Biochemist: The target is the sulfur carrier subunit of an archaeal molybdopterin synthase, and the binder is an antibody Fv, numbered sequentially along each chain.

Target sequence: MPLNSVLMQVKVLAFGPLAEEMGGREHIVEVPPSTSIRFLLEELGVDGWISQGLVISVNGEKVDGDEPLSEGDEVALLPPVSGG

Starting Fv: VH: EVQLVESGGGLVQPGGSLRLSCAASGFSFSGSNMNWVRQAPGKGLEWVGEIRSKGNGGTTHYAESVKGRFTISRDDSKNSLYLQMNSLKTEDTAVYYCARLLKVGSTTTDEELYVSPWGQGTTVTVSS VL: DIVMTQTPLSLSVTPGQPASISCKSSQSLLGFIQITQLNWVLQKPGQSPQRLIYEVSNRDSGVPDRFSGSGSGTDFTLKISRVEAEDVGVYYCMQTLELPTFGQGTKLEIK

Predicted complex (target, then binder):
């Protein structure tokens, strides 16, 4: 654990195939302050989606994976529309 | 009726090759990270490797004991998982299972997404 | 690799009595996102493995409530409050924090 043990709660909403891959549509997790979205996705095991065109939204606004998270953030993971 | 069915096991000499298949039904195979797990006679379970879903990059990871000799692949159009085994050794003798090993669960009661099936296994014997 | 160590490796229990299986990991299974990635898997005689418990204490669908999991960090326990004949088999703990690894297994028998 980092020296800062104060944890913040964030909600991850997984859509489409991500919900199936993550075993659920909603995940409430606790992370240290300033945790990046990319690191969160690595810990959830779904970071491979980023290079495949994953759309990330925090509190309804599109962001990139380097954005730090804040207490109470709602992170939506929207898979790209398949061409197939 | 979630199901995983392995096939392709058999007797092979040391140094030989064998290809295992796993047919999936009743769940979203293309949305799943899939795994091979083996069990040597009279022994416990040993993870062999995984392949992530194509949407999650399609990457593979292997146990050190099989790295460089085994290759995992998938064909989502056929809902099938494969294990190509080369340079087989007697210590590779085992029942091989395909399985979906979920990493995390949901905080909601969305149980249809928590499916973590294992197949019946297929036997590989590596012997002179 | 995270080493998982189970005790006992064999357990013989009178029907109706409780059973307890310990699993210890070589490092904490508490992930950065505060999820402890410890699972229990049962392999009944002549059958393939099946998951019983995920995230320490959550029972899979169809698993009787006489099965309970507990623990944190590196120390985990599976308890069966009243062992029944159908509970025989080999119980494995398995971690999914990193590349999966299993304990050695605990064989449960009825005496």
């Amino acid at each position: 654990m980092p020296l800062n043990s104060v944890l913040m709660q964030v909600k991850v909403l997984a859509f489409g195939p991500l919900a199936e891959e993550m075993g659920g549509r909603e995940h409430i997790v606790e992370v240290p302050p300033s945790t990046s979205i990319r690191f969160l996705l690595e810990e959830l095991g779904v970071d491979g989606w980023i290079s495949q065109g994953l759309v990330i939204s925090v509190n309804g606004e599109k962001v990139d994976g380097d954005e730090p998270l804040s207490e109470g953030d709602e992170v939506a993971l929207l898979p790209p529309v398949s061409g197939g | 009726e979630v199901q995983l069915v392995e096939s392709g096991g058999g007797l092979v000499q040391p140094g030989g090759s064998l290809r295992l298949s796993c047919a999936a039904s009743g769940f979203s195979f293309s949305g799943s990270n899939m795994n091979w797990v083996r069990q040597a006679p009279g022994k416990g379970l040993e993870w062999v490797g995984e392949i992530r879903s194509k949407g999650n990059g399609g990457t593979t990871h292997y146990a050190e004991s099989v790295k460089g000799r085994f290759t995992i692949s998938r064909d989502d159009s056929k809902n099938s998982l494969y294990l190509q085994m080369n340079s087989l050794k007697t210590e590779d003798t085992a029942v091989y299972y395909c399985a979906r090993l979920l990493k995390v669960g949901s905080t909601t009661t969305d149980e249809e997404l928590y499916v973590s099936p294992w197949g019946q296994g297929t036997t590989v014997t590596v012997s002179s | 690799d995270i080493v998982m160590t189970q005790t006992p490796l064999s357990l013989s229990v009178t029907p109706g009595q409780p059973a307890s299986i310990s699993c210890k990991s070589s490092q904490s299974l508490l992930g950065f996102i505060q999820i402890t990635q410890l699972n229990w898997v049962l392999q009944k005689p002549g059958q393939s493995p099946q998951r019983l418990i995920y995230e320490v204490s959550n029972r899979d669908s169809g698993v009787p409530d006489r099965f309970s999991g507990s623990g944190s960090g590196t120390d985990f326990t599976l308890k069966i409050s009243r062992v029944e004949a159908e509970d025989v088999g080999v119980y494995y703990c398995m971690q999914t924090l990193e590349l999966p690894t299993f304990g050695q297994g605990t064989k449960l028998e009825i005496k």

Where is the site?

Structural biologist: It covers helical stretches around target E21 and E43, the target's G23 to R25 loop and the strand that follows, mixing acidic and hydrophobic side chains. All structures and changes in binding here are computed, not measured.

Biochemist: What does heavy-chain Y114N do in CDR-H3?

Structural biologist: Predicted affinity is higher, so this mutant becomes the running best. The tyrosine rests against target G23, which asparagine only grazes. Elsewhere, heavy-chain V104 meets target M22 and heavy-chain S106 gains a backbone hydrogen bond with target G23. Light-chain F32 trades contact with target V31 for a backbone bond to target E43. Removing the ring may let the loops settle differently.

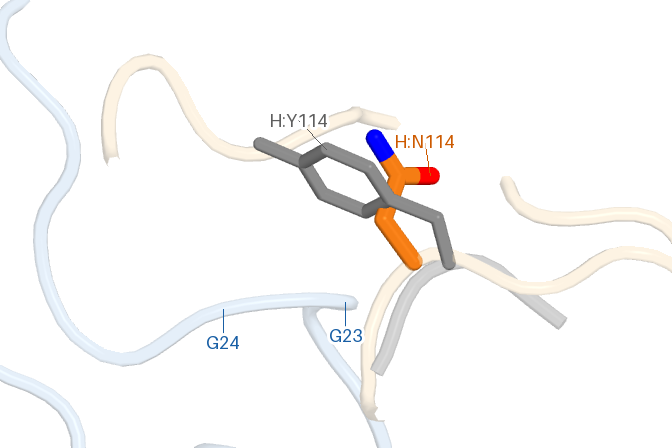
Heavy-chain Y114N beside target G23 and G24, with the old side chain gray, the new one orange and target residues blue. In every panel, a dashed line is a polar contact in that particular model; a bond that most other predictions lack is treated as absent in the text.

Biochemist: And heavy-chain N56L, in CDR-H2?

Structural biologist: It brings a large predicted loss. Asparagine hydrogen-bonds to target E21 and the backbone of target G45, G48 and W49. Leucine occupies much the same spot but cannot make those bonds, and heavy-chain N33 also loses target E21. The position seems to need a polar side chain.

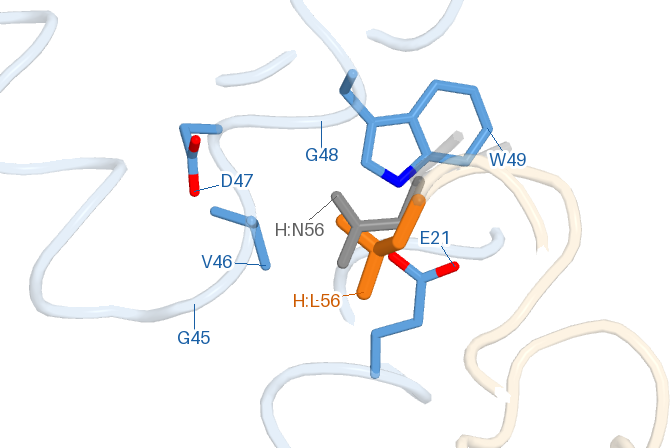
Heavy-chain N56L with target E21, G45, G48 and W49.

Biochemist: How does light-chain I35V fare in CDR-L1?

Structural biologist: It ranks about level and is not kept. Isoleucine only brushes target V29, and valine has no lasting contact, suggesting a peripheral position. Heavy-chain K103 and V104 lose some packing without evident cost.

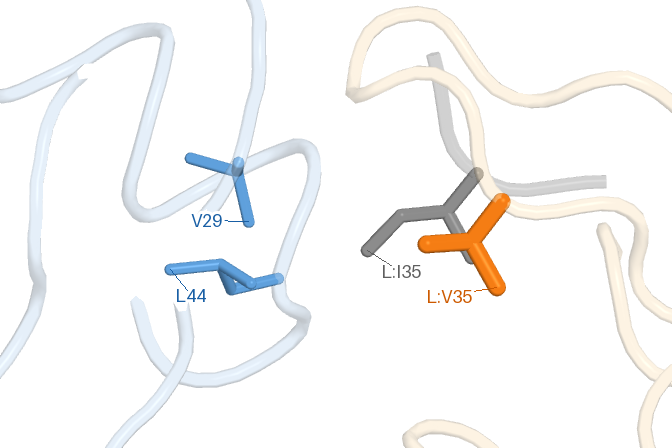
Light-chain I35V near target V29 and L44.

Biochemist: What about heavy-chain S106L, in CDR-H3?

Structural biologist: Predicted affinity is essentially unchanged, so serine stays. Serine lies against target G24 and bonds to the backbone of target G23 and E26, whereas leucine merely skims target I28. Heavy-chain K103 and V104 lose packing too, but heavy-chain T107 gains packing and a hydrogen bond at target I28, which may compensate.

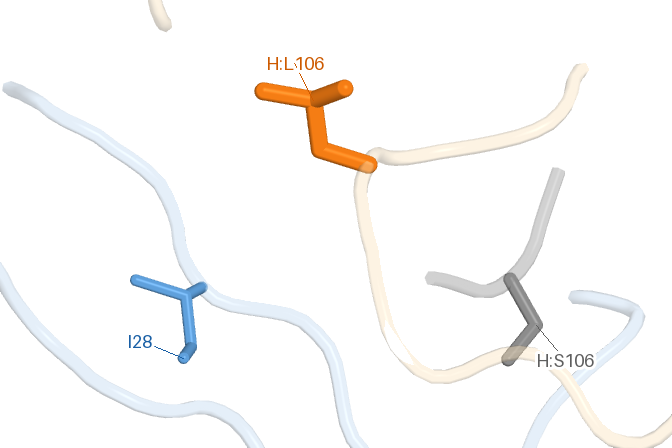
Heavy-chain S106L near target I28, with the old binder laid onto the new pose.

Biochemist: What happens with heavy-chain K103E, in the same loop?

Structural biologist: It ranks far lower. Lysine sits against target L44 and G45, but the mutant cannot be placed reliably, so its contacts are unknown. Repulsion from the target's nearby E43 and D47 is a tentative explanation.

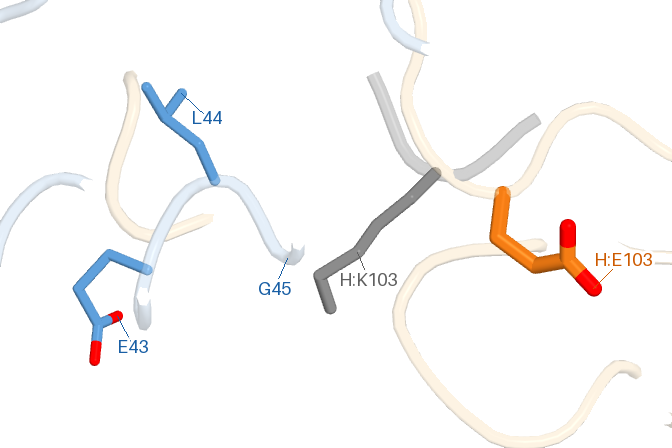
Heavy-chain K103E with target E43, L44 and G45.

Biochemist: And heavy-chain G31S, in CDR-H1?

Structural biologist: That is a predicted gain, and it joins heavy-chain Y114N in the running best. Glycine shares a backbone hydrogen bond with target E21, while serine instead nestles against target P17 and E20. A small side chain may fill space along this helix well enough to outweigh the lost bond.

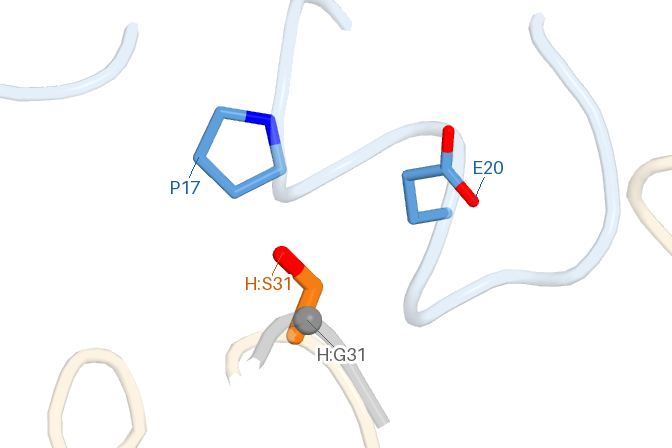
Heavy-chain G31S beside target P17 and E20.

Biochemist: How does light-chain I33K compare, in CDR-L1?

Structural biologist: It is far inferior by the score. Isoleucine fits a largely hydrophobic patch formed by target V29, V31, L40, E43 and L44. Lysine makes only glancing contact with target E30 and V31, the Fv shifts, and heavy-chain V104 and S106 lose contacts with target M22 to G24. Burying a charge in that patch is probably too costly.

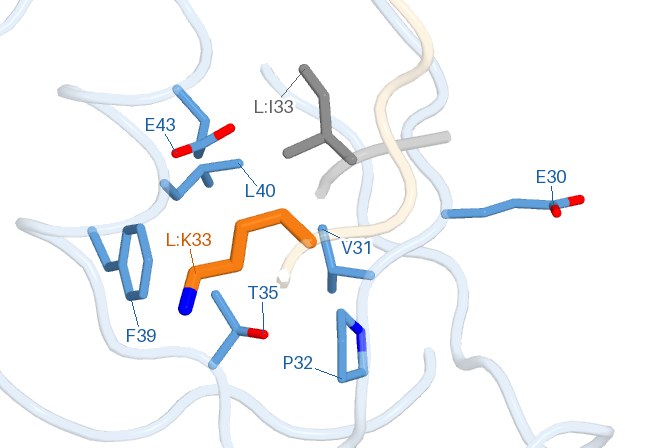
Light-chain I33K with target E30, V31, L40 and E43.

Biochemist: What does heavy-chain S28T do in CDR-H1?

Structural biologist: The ranking hardly moves, and serine is retained. Both side chains lean on target E20, so the extra methyl group appears to add nothing.

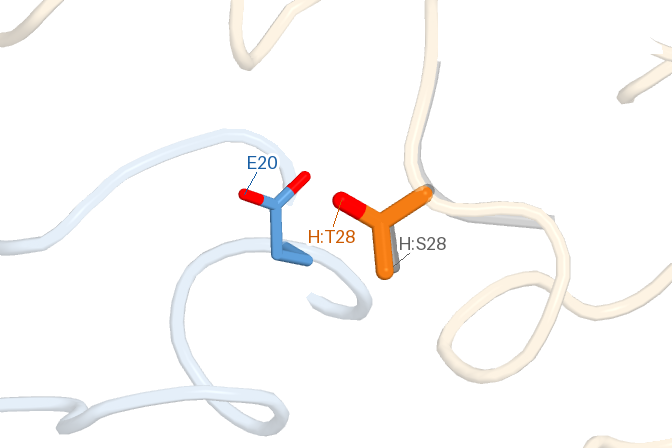
Heavy-chain S28T beside target E20.

Biochemist: And light-chain Q37Y, in CDR-L1?

Structural biologist: This mutant ranks higher and becomes the running best. Glutamine scarcely reaches target E43, whereas tyrosine lies against it and hydrogen-bonds to it. The longer, more rigid side chain probably bridges the gap. The predicted gain comes even though heavy-chain K103 loses its packing against target L44 and G45.

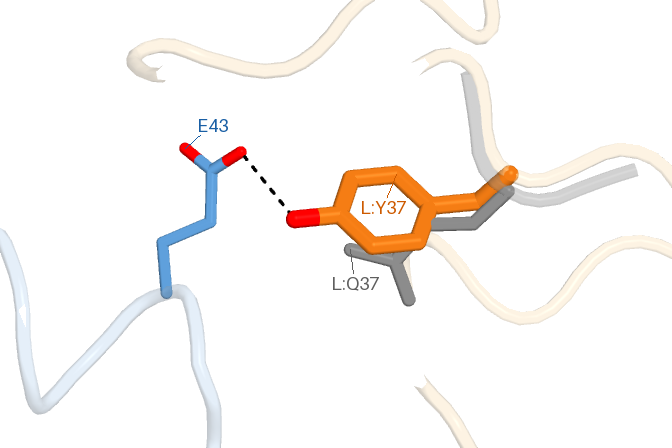
Light-chain Q37Y beside target E43.

Biochemist: With that tyrosine present, how does heavy-chain S28T fare?

Structural biologist: Again it is about even by the score and is left out. Threonine meets target E20 just as serine does, so the two look interchangeable in both backgrounds.

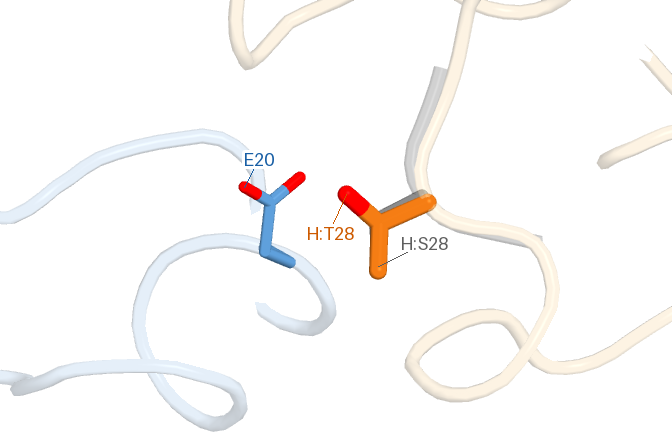
Heavy-chain S28T with target E20.

Biochemist: What about heavy-chain S53R, in CDR-H2?

Structural biologist: Predicted affinity is much lower. Serine hydrogen-bonds to target E21. Arginine forms a salt bridge with that residue and packs against it and target W49, while heavy-chain V104 gains contact with target H27. These contacts do not explain the result, though accommodating such a long side chain may carry a cost.

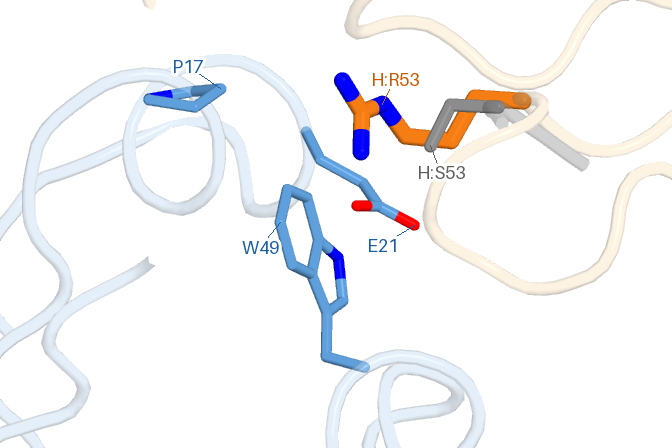
Heavy-chain S53R with target P17, E21 and W49.

Biochemist: How does heavy-chain K103E do on the present running best?

Structural biologist: It ranks lower, so lysine stays. Here lysine hydrogen-bonds to the backbone of target E43, while glutamate only grazes target G45. Heavy-chain S106 also loses its backbone bond with target G23. The predicted loss in both backgrounds suggests that negative charge suits this acidic neighborhood poorly.

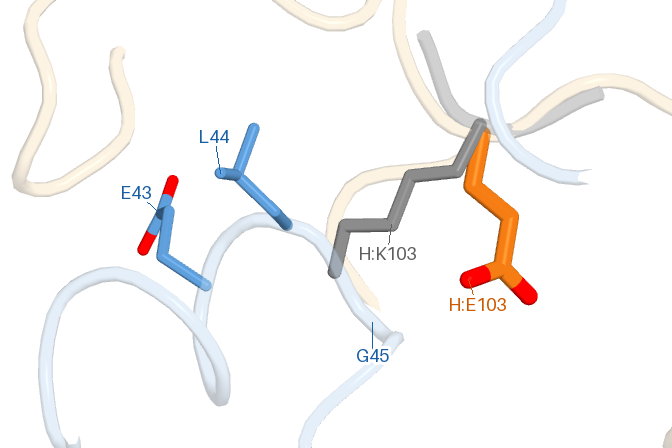
Heavy-chain K103E near target E43, L44 and G45.

Biochemist: And light-chain I33H?

Structural biologist: The predicted loss is large. Histidine still contacts target V31, L40 and E43, and bonds to the backbone of target L40. However, it gives up isoleucine's packing against target V29 and L44 and the backbone bonds to target E30 and E43. Heavy-chain K103 replaces heavy-chain V104 against target L44, and heavy-chain E112 loses its salt bridge with target R25. Together with the lysine mutant, this suggests the patch prefers an aliphatic side chain.

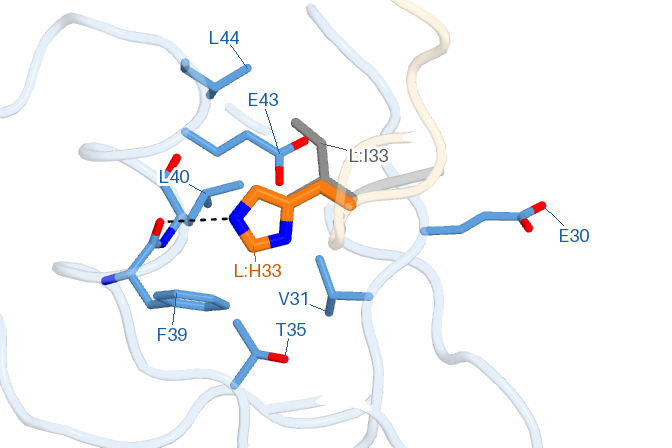
Light-chain I33H with target E30, V31, L40, E43 and L44.

Biochemist: What does heavy-chain S106V do?

Structural biologist: It makes no real difference to predicted affinity and is not adopted. Valine keeps the backbone bond with target G23 and the contact with target G24. It adds packing against target H27 but lacks serine's bond to target E26, and heavy-chain L102 loses target G23. With leucine also neutral, the serine hydroxyl seems dispensable.

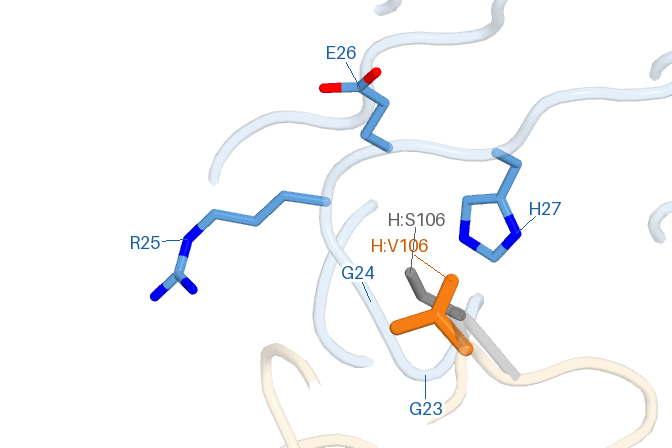
Heavy-chain S106V alongside target G23 through H27.

Biochemist: How about heavy-chain L113I, in CDR-H3?

Structural biologist: The two rank about equally, and leucine stays. Both cover target A19, G23 and G24. Isoleucine exchanges contact with target R25 for target E20, and heavy-chain N114 settles against target G23. This surface apparently accepts either hydrophobic shape.

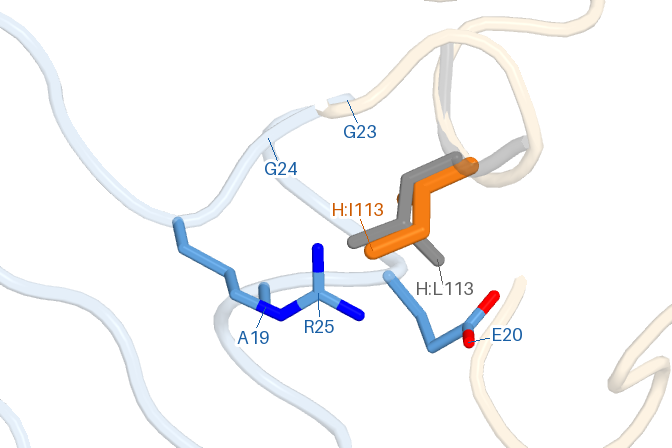
Heavy-chain L113I with target A19, E20, G23, G24 and R25.

Biochemist: Which design is best overall?

Structural biologist: The one carrying heavy-chain Y114N + heavy-chain G31S + light-chain Q37Y. It ranks far higher than the start, and its interface is predicted with confidence.

Its sequence: VH: EVQLVESGGGLVQPGGSLRLSCAASGFSFSSSNMNWVRQAPGKGLEWVGEIRSKGNGGTTHYAESVKGRFTISRDDSKNSLYLQMNSLKTEDTAVYYCARLLKVGSTTTDEELNVSPWGQGTTVTVSS VL: DIVMTQTPLSLSVTPGQPASISCKSSQSLLGFIQITYLNWVLQKPGQSPQRLIYEVSNRDSGVPDRFSGSGSGTDFTLKISRVEAEDVGVYYCMQTLELPTFGQGTKLEIK

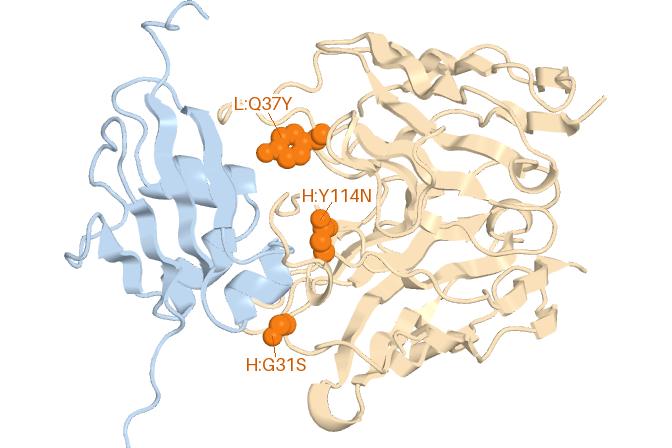
The whole final complex, with the target pale blue, the binder pale orange and side chains that differ from the start as orange spheres.

Biochemist: So what does this target want from a binder?

Structural biologist: The predictions favor an aliphatic side chain, light-chain I33, in the patch around target V29, V31 and L44, with light-chain Y37 reaching target E43. Around target E21 they favor compact hydrogen-bonding residues, heavy-chain S53 and N56. They also prefer serine to glycine at heavy-chain 31, asparagine to tyrosine at heavy-chain 114, and lysine to glutamate at heavy-chain 103.

The modelled interface also has salt bridges from heavy-chain R52 to target D47 and from heavy-chain D110 and E112 to target R25, although no mutant varies those positions. Heavy-chain 28, 106 and 113 and light-chain 35 tolerate the replacements tried.

The predictions argue against lysine or histidine in the hydrophobic patch, leucine in place of the amide at heavy-chain 56, and glutamate at heavy-chain 103. They also disfavor arginine at heavy-chain 53, even though it offers a salt bridge.